Designing an antibody Fv against a YlxR family protein

Our target is a YlxR family protein from Erysipelotrichia: MAKLIYRQCVLTRQKQLRNTMFRIVRTPTREVKVDLTYSEKGRGCYLLKDKDVINKAQKKGLLERNLKVSDCQTIYDALLALLE

We start from this Fv, with VH and VL each numbered sequentially: VH: QVQLLESGGKLVKPGGSLRLSCAASGFTFSDYIMIWIRQAPGKGLEWISYISYDGDEKIYADSLMGRFTISRDNAKNSLYLQMNSLRTEDTAVYYCARADPIPLHGTIVTGSIGHWGQGTLVTVSS VL: DIVMTQSPLSLPVTPGEPASISCRSSQSVLEGNSVKLIEWYLQKPGQSPQLLIYLASHRFSGVPDRFSGSGSGTDFTLKISRVEAEDAGVYYCMQRDFGLYTFGGGTKVEIK

Co-folded model of the target and the binder:
Amino acid sequence: MAKLIYRQCVLTRQKQLRNTMFRIVRTPTREVKVDLTYSEKGRGCYLLKDKDVINKAQKKGLLERNLKVSDCQTIYDALLALLE
Amino acid sequence: QVQLLESGGKLVKPGGSLRLSCAASGFTFSDYIMIWIRQAPGKGLEWISYISYDGDEKIYADSLMGRFTISRDNAKNSLYLQMNSLRTEDTAVYYCARADPIPLHGTIVTGSIGHWGQGTLVTVSS
Amino acid sequence: DIVMTQSPLSLPVTPGEPASISCRSSQSVLEGNSVKLIEWYLQKPGQSPQLLIYLASHRFSGVPDRFSGSGSGTDFTLKISRVEAEDAGVYYCMQRDFGLYTFGGGTKVEIK
Repeated sequence: MAKLIYRQCVLTRQKQLRNTMFRIVRTPTREVKVDLTYSEKGRGCYLLKDKDVINKAQKKGLLERNLKVSDCQTIYDALLALLE
Repeated sequence: QVQLLESGGKLVKPGGSLRLSCAASGFTFSDYIMIWIRQAPGKGLEWISYISYDGDEKIYADSLMGRFTISRDNAKNSLYLQMNSLRTEDTAVYYCARADPIPLHGTIVTGSIGHWGQGTLVTVSS
Repeated sequence: DIVMTQSPLSLPVTPGEPASISCRSSQSVLEGNSVKLIEWYLQKPGQSPQLLIYLASHRFSGVPDRFSGSGSGTDFTLKISRVEAEDAGVYYCMQRDFGLYTFGGGTKVEIK
């Protein structure tokens, strides 16, 4: 029986089941990854698996702000590709 | 080079217990998610469990019904599987594996099973 | 629970001929924003499994280009354009998402 885990989406600010969201993590070496296991080491934030949410987050620079990095374009591209 | 070496597989009777070990080398063990997969003789692959890099999160296949416990000791570069209440259907080769990063659009996506050990045979029989 | 169904169960192939293996997931993108984390693994006789294809269509490092993956939704295919003797073994699809790893039942490719 899987444990129900809730996390807040950084765009919608609503808590949702973790498995409905992507986790984006900045590792201790400052590399940014898409964490599909929810278990990767690092500072993380969450976005719903929804193209509209991801596009809006990109326009607002939310991953950059939450992860304290300068550019997440390849991350947004990867998230959108995973949804195609 | 990444190396994973399982040990501890042997013949046990139904209802018994057994602890498997996996010695890891060639990478920073504490940075990676580790995985157990098994394969019954002549059958397909079955995922058992994985464990987060620090050991705080453990996920199991529902078919195990709480009989197996995954653990790790990062100081010893070792992964473990404690198996209790063993049944004849638990007879299998047990593989230790590492979750690997894979590239996508100039970034890294995690969780593919890129490195596997050679396996250790557990036989559960009267 | 996700069930991954492979066909055929056994596939005898003449060297140099193409091979095609199908994999169907019991759960589809009907839940909306599903991620297609389909992977293909090969287990050669007497060996541990090895990763061939990740993300449905991307070859893992060192995998020959005669291997290709495709598919969407619930239906996925692995193709070998020209089978070689070293390609003999059991091929497994695997879906990972929802925090679970689920393997298909396998397809045995035999060289005739």

Every structure and every change in binding here is a computed prediction, and none has been measured.

The first mutant combines VH Thr107Lys with VL Val35Ile. The starting design has no reliable placement on the target, so we cannot say what either old residue touches. Introducing the pair is predicted to lower binding. The placement stays uncertain, leaving no contacts to explain why, and we keep the starting design.

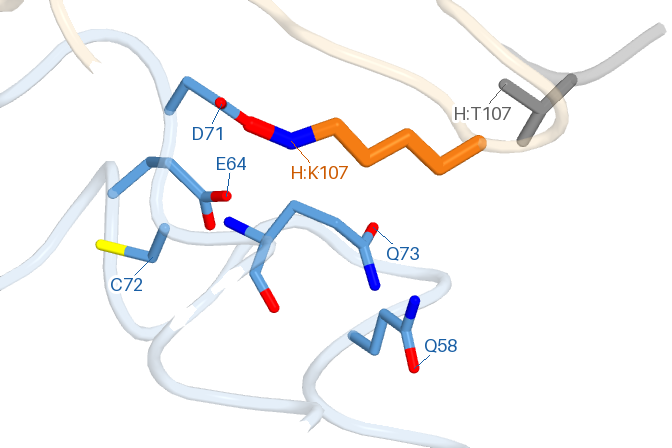
VH Thr107Lys, with the old binder laid onto the new pose, the old side chain gray, the new one orange, and target residues including Asp71, Cys72 and Gln73 blue. Only one of the repeated predictions is pictured each time, with dashes for its possible hydrogen bonds; the description keeps to bonds found in a majority of the models.

Next come VH Leu104Pro and VL Asp97Tyr, again with no known contacts beforehand. Given these, the binder is expected to bind worse. It still finds no settled position, and we drop both.

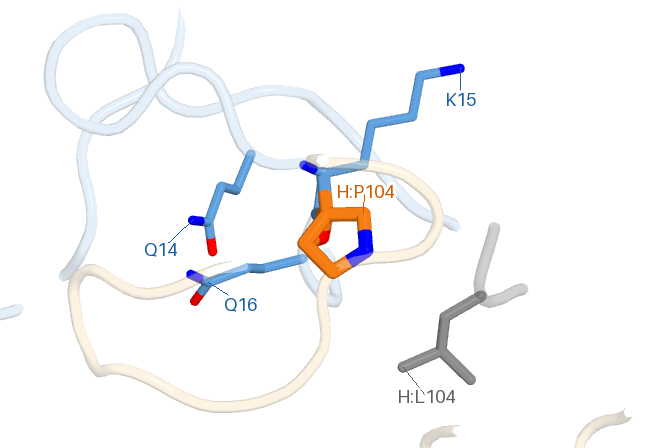
VH Leu104Pro, old binder overlaid on the new pose, with target Gln14, Lys15 and Gln16.

Now take VH Ser30Arg, VH Gly111Arg and VL Ser34Pro, on the same unplaced starting design. Predicted binding improves greatly, and a definite pose appears. VH Arg111, in CDR-H3, hydrogen-bonds to target Ser39 and forms a salt bridge with Glu40. VL Pro34, in CDR-L1, rests against target Leu83, while VH Arg30 only grazes target Lys41. Charge pairing and a nonpolar contact may both help, though we cannot divide the credit. This becomes the best design so far.

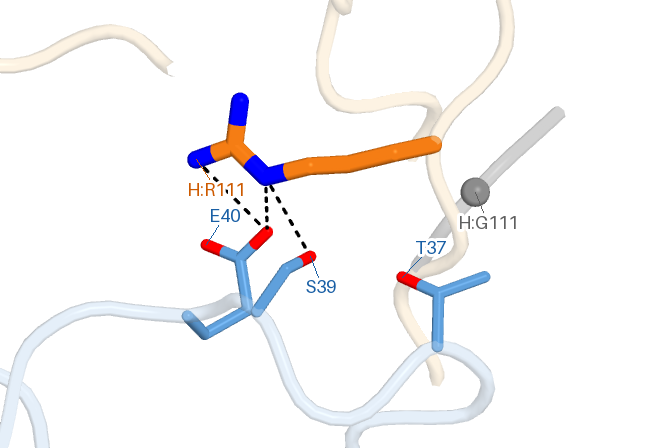
VH Gly111Arg with target Thr37, Ser39 and Glu40.

To that design we add VH Leu104Ile and Thr107Val, both in CDR-H3. Leu104 has no lasting contact, while Thr107 pairs its backbone with target Val34 and leans on Ile75. The predicted outcome is a large gain in binding. VH Ile104 still has no steady partner, but Val107 keeps the old contacts and adds target Thr74. Valine has a methyl where threonine has a hydroxyl, which plausibly suits this helix surface, although Ile104 could also help by shaping the loop. We carry both forward.

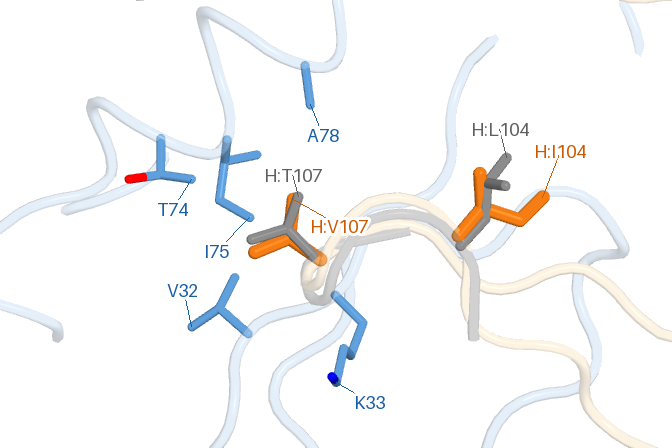
VH Thr107Val and Leu104Ile with target Val32, Lys33, Thr74, Ile75 and Ala78.

Consider VH Arg30Ser, Ile108Thr and Arg111Leu. Arg30 grazes target Lys41, Ile108 nestles among target Val34, Leu36, Ala78 and Leu82, and Arg111 engages target Thr37, Ser39 and Glu40. Introducing these is predicted to lower binding sharply. VH Ser30 loses touch and Leu111 only brushes target Glu40. VH Thr108 meets target Lys33 and the Val34 backbone but gives up the hydrophobic patch, a likely cost. New salt bridges from VH Asp54 and Asp56 to target Lys41 do not rescue the mutant, and we discard it.

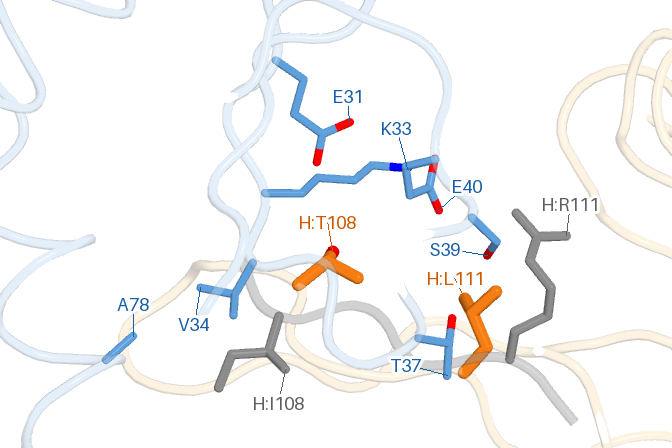
VH Ile108Thr and Arg111Leu with target residues including Lys33, Val34, Glu40 and Ala78.

VL His58Arg changes a CDR-L2 residue with no stable contact. With it, the binder is expected to bind about as before. The arginine hydrogen-bonds to the backbone of target Ala81, perhaps earning only enough to pay for ordering a flexible side chain. We keep histidine.

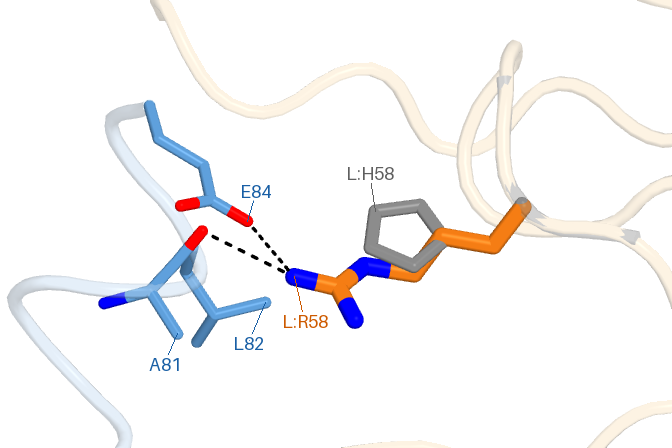
VL His58Arg, old binder overlaid on the new pose, with target Ala81, Leu82 and Glu84.

The next mutant pairs VH Thr110Ser with VL Asp97Gly. The threonine lies against target Leu36, and the aspartate just reaches target Asn19. Modelled binding worsens greatly. Serine hardly meets Leu36 and glycine holds no contact, though the VH Asp54 and Asp56 bridges appear again. Losing threonine's methyl may uncover the leucine, and glycine may loosen CDR-L3. Neither is kept.

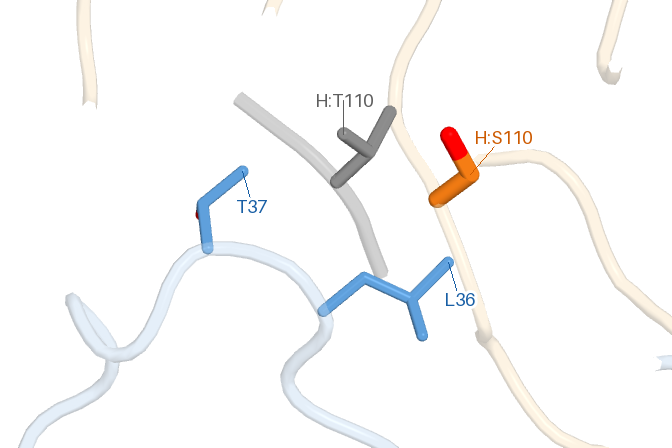
VH Thr110Ser with target Leu36 and Thr37.

VL Arg96Leu alters a CDR-L3 residue that sits against target Thr37. The computed outcome is a loss of binding. Leucine touches Thr37 too, so the contacts do not explain the difference. Arginine stays.

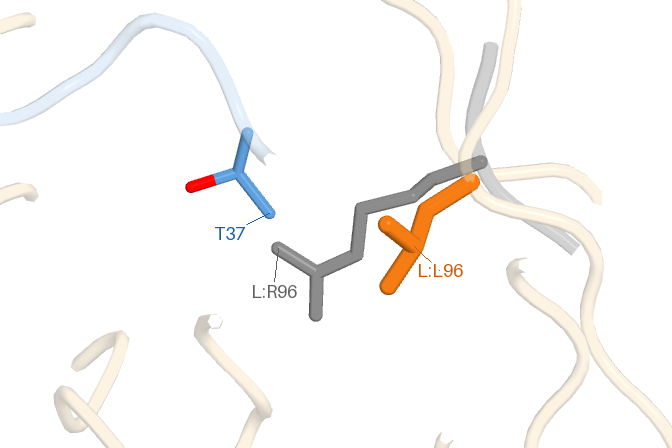
VL Arg96Leu with target Thr37.

Now we try VH Tyr53Asn, VH Thr110His and VL Pro34Gln. On the target, the tyrosine, from CDR-H2, contacts Lys41, the threonine Leu36, and the proline Lys49 and Leu83. Introducing the set is predicted to lower binding substantially. Histidine still meets Leu36, but asparagine lets go of Lys41, glutamine keeps only Lys49, and VL Val35 loses target Leu36. Thinner nonpolar contact at several sites is a reasonable explanation, and we leave these behind.

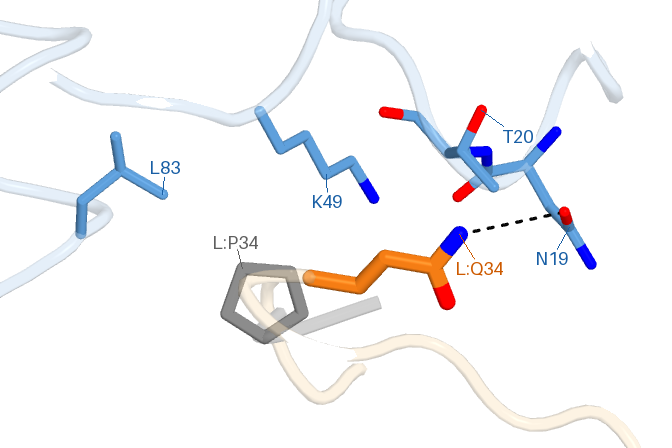
VL Pro34Gln with target Asn19, Thr20, Lys49 and Leu83.

VH Tyr53Lys with VL Pro34Asn revisits the rings that touch target Lys41, Lys49 and Leu83. Given this pair, the binder is expected to bind much worse. VH Lys53 has no stable partner, and VL Asn34 merely skims target Lys49, Leu82 and Leu83. Rings seem to fit better here than polar side chains, but both change together, so either could be responsible. We retain both rings.

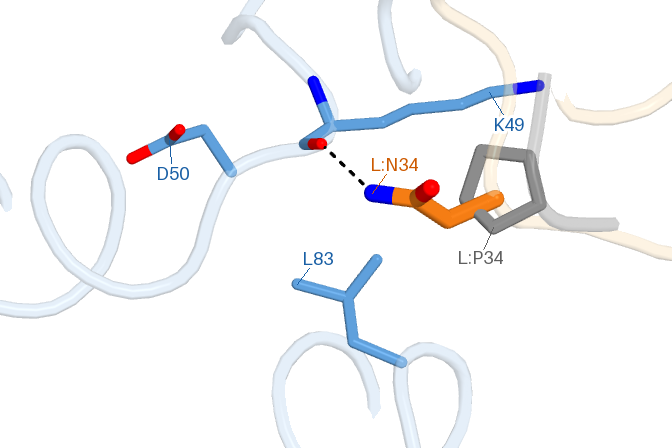
VL Pro34Asn with target Lys49, Asp50 and Leu83.

What about VH Arg111Glu? It reverses the charge of the residue that contacts target Thr37 and Ser39 and pairs with Glu40. Predicted binding holds. The glutamate sits near the like charge of Glu40, while VH Asp54 and Asp56 bridge to target Lys41 and may compensate. So the arginine's salt bridge looks dispensable, though with no clear gain we keep it.

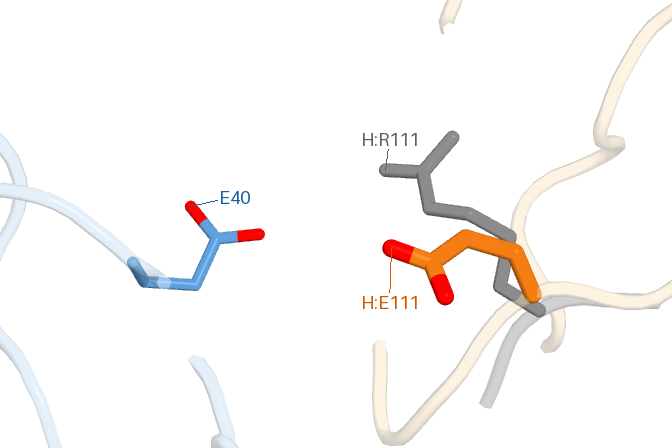
VH Arg111Glu, old binder overlaid on the new pose, with target Glu40.

Next are VH Val107Ile, VH Val109Lys and VL Phe98Ile. VH Val107 touches target Thr74 and Ile75 and bonds to the Val34 backbone. VH Val109 pairs its backbone with target Val34 and Leu36 and lies against Glu40, while VL Phe98 brushes target Ala2. The predicted outcome is a large loss of binding, and the Fv can no longer be placed reliably. Valine favors an extended backbone, so lysine may disturb the strand pairing, but the other mutations could contribute. We take none forward.

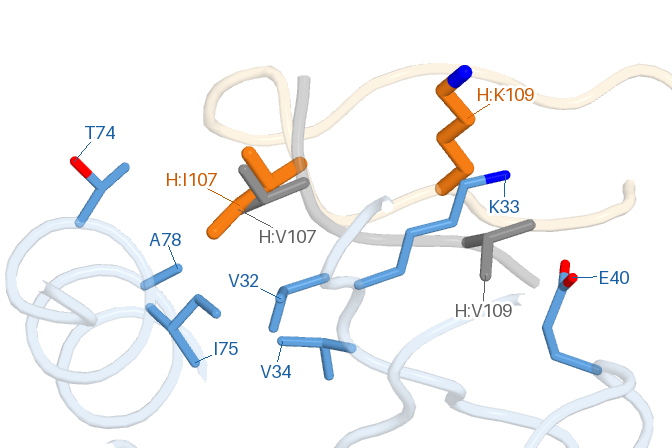
VH Val107Ile and Val109Lys with target residues including Val34, Glu40, Thr74 and Ile75.

Another mutant combines VH Tyr53Asn, VH Val109Asp and VL Leu55Tyr. The tyrosine contacts target Lys41, the valine runs along the target strand beside Glu40, and the leucine covers target Leu36. Introducing these is predicted to lower binding severely, again with no trustworthy pose. Aspartate is a poor strand former and could repel Glu40, and the new tyrosine could crowd Leu36, but these are guesses. The best design so far stands.

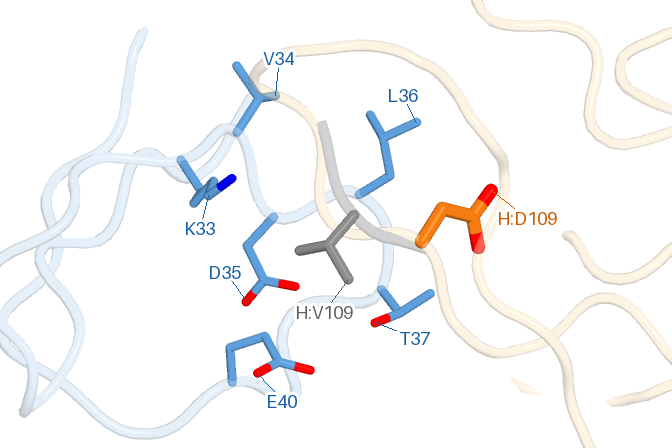
VH Val109Asp with target residues including Val34, Asp35, Leu36 and Glu40.

VL Phe98Gly removes the CDR-L3 ring that lightly touches target Ala2. With this mutation, the binder is expected to bind better. Glycine only grazes target Arg18, but its neighbor VL Asp97 now hydrogen-bonds to target Asn19. Less bulk or a freer backbone probably lets the loop settle. We adopt it into the best design so far.

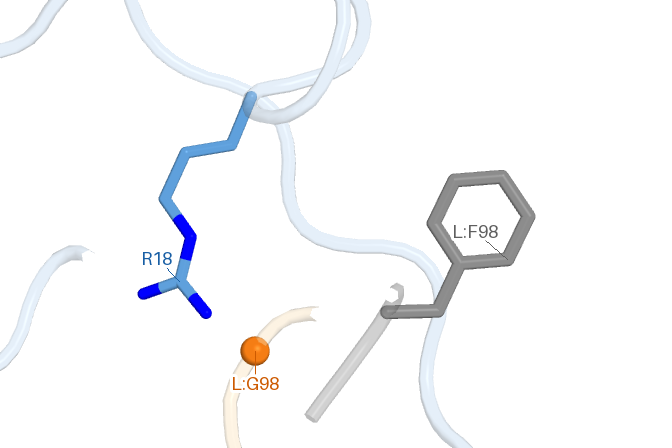
VL Phe98Gly, old binder overlaid on the new pose, with target Arg18.

VH Gly106Glu adds a side chain where the CDR-H3 backbone hydrogen-bonds to target Lys33. Computed binding worsens greatly. Yet the bond survives, the glutamate touches target Thr74, and VH Ile33 gains target Ser39. These contacts do not account for the loss; perhaps the loop needs glycine's flexibility or tolerates the charge poorly. Glycine stays.

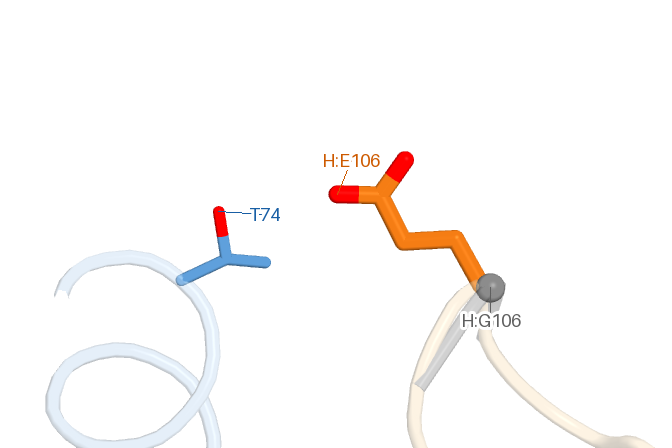
VH Gly106Glu with target Thr74.

VL Asn33Phe replaces a CDR-L1 residue that hydrogen-bonds to target Lys49. The modelled outcome is a large loss of binding. The ring lies against target Thr20 and Lys49, and VH Val109 picks up target Lys33, but the hydrogen bond is gone. This polar spot apparently prefers a small amide to a bulky ring, so we keep asparagine.

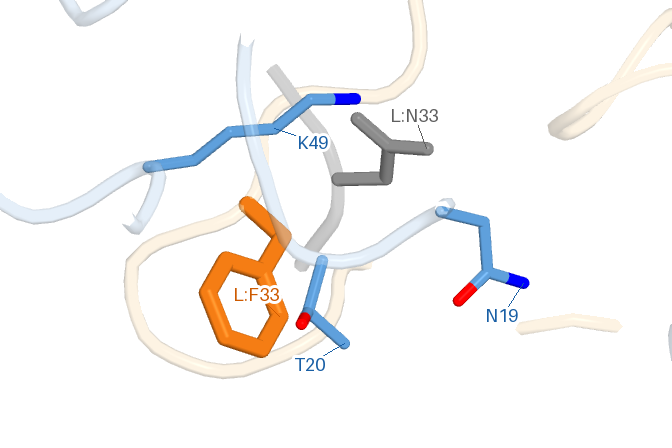
VL Asn33Phe with target Asn19, Thr20 and Lys49.

Now take VH Arg111Asn with VL Arg96Phe. Both arginines touch target Thr37, and the VH one also bonds to Ser39 and Glu40. Introducing the pair is predicted to lower binding steeply. Phenylalanine keeps Thr37, asparagine has no lasting contact, and the Fv shifts. VH Ile104 reaches target Ala78 and Leu82, and VH His105 reaches target Asp77. Meanwhile VH Asp31 loses its salt bridge to target Lys41, and VH Gly106 and Val107 lose their backbone bonds to target Lys33 and Val34. The new helix contacts seem a poor exchange for those bonds, and we drop the pair.

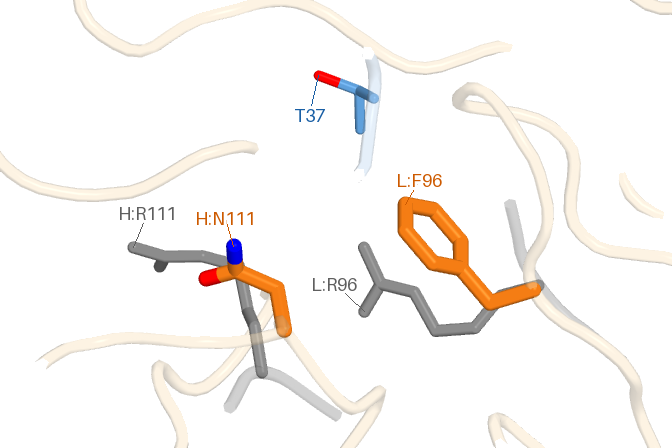
VH Arg111Asn and VL Arg96Phe, old binder overlaid on the new pose, with target Thr37.

The best design overall carries VH Ser30Arg, Leu104Ile, Thr107Val and Gly111Arg, with VL Ser34Pro and Phe98Gly, and is predicted to bind far better than the start.

Here is its sequence: VH: QVQLLESGGKLVKPGGSLRLSCAASGFTFRDYIMIWIRQAPGKGLEWISYISYDGDEKIYADSLMGRFTISRDNAKNSLYLQMNSLRTEDTAVYYCARADPIPIHGVIVTRSIGHWGQGTLVTVSS VL: DIVMTQSPLSLPVTPGEPASISCRSSQSVLEGNPVKLIEWYLQKPGQSPQLLIYLASHRFSGVPDRFSGSGSGTDFTLKISRVEAEDAGVYYCMQRDGGLYTFGGGTKVEIK

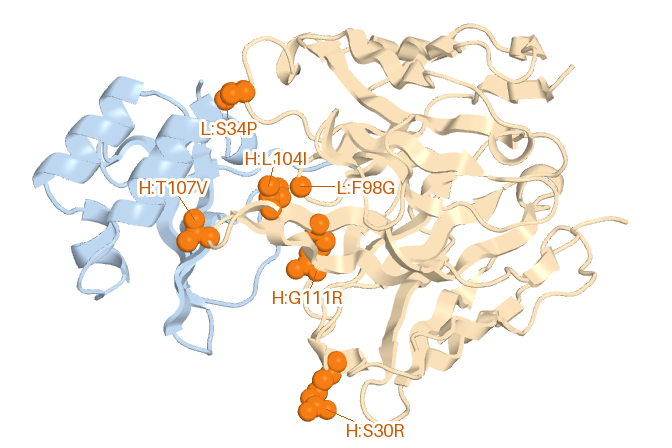
The final complex, with the target pale blue, the binder pale orange, and side chains that differ from the start as orange spheres.

So what does this target want? The predictions favor a CDR-H3 that pairs its backbone with target Val34 and Leu36, with glycine at VH 106 followed by the beta-branched Val107, Ile108, Val109 and Thr110. VH Ile108 covers the hydrophobic patch between the target's strand and helix, while VH Thr110 and VL Leu55 help cover target Leu36.

Around that core, they favor VH Asp31 and Tyr53 at target Lys41, a small hydrogen-bonding residue at VL 33 for target Lys49, and VL Pro34 against target Leu83. In CDR-L3 they prefer arginine at 96 and glycine at 98, with Asp97 reaching target Asn19. VH 111 accepts either arginine or glutamate.

They argue against glutamate at VH 106, phenylalanine at VL 33 and leucine at VL 96. Less certainly, since those mutations come in groups, they argue against charge at VH 107 or 109, smaller polar residues at VH 108 or 110, and losing the rings at VH 53 and VL 34. An extra contact alone is no assurance of better predicted binding, so preserve the strand pairing and its nonpolar surroundings first.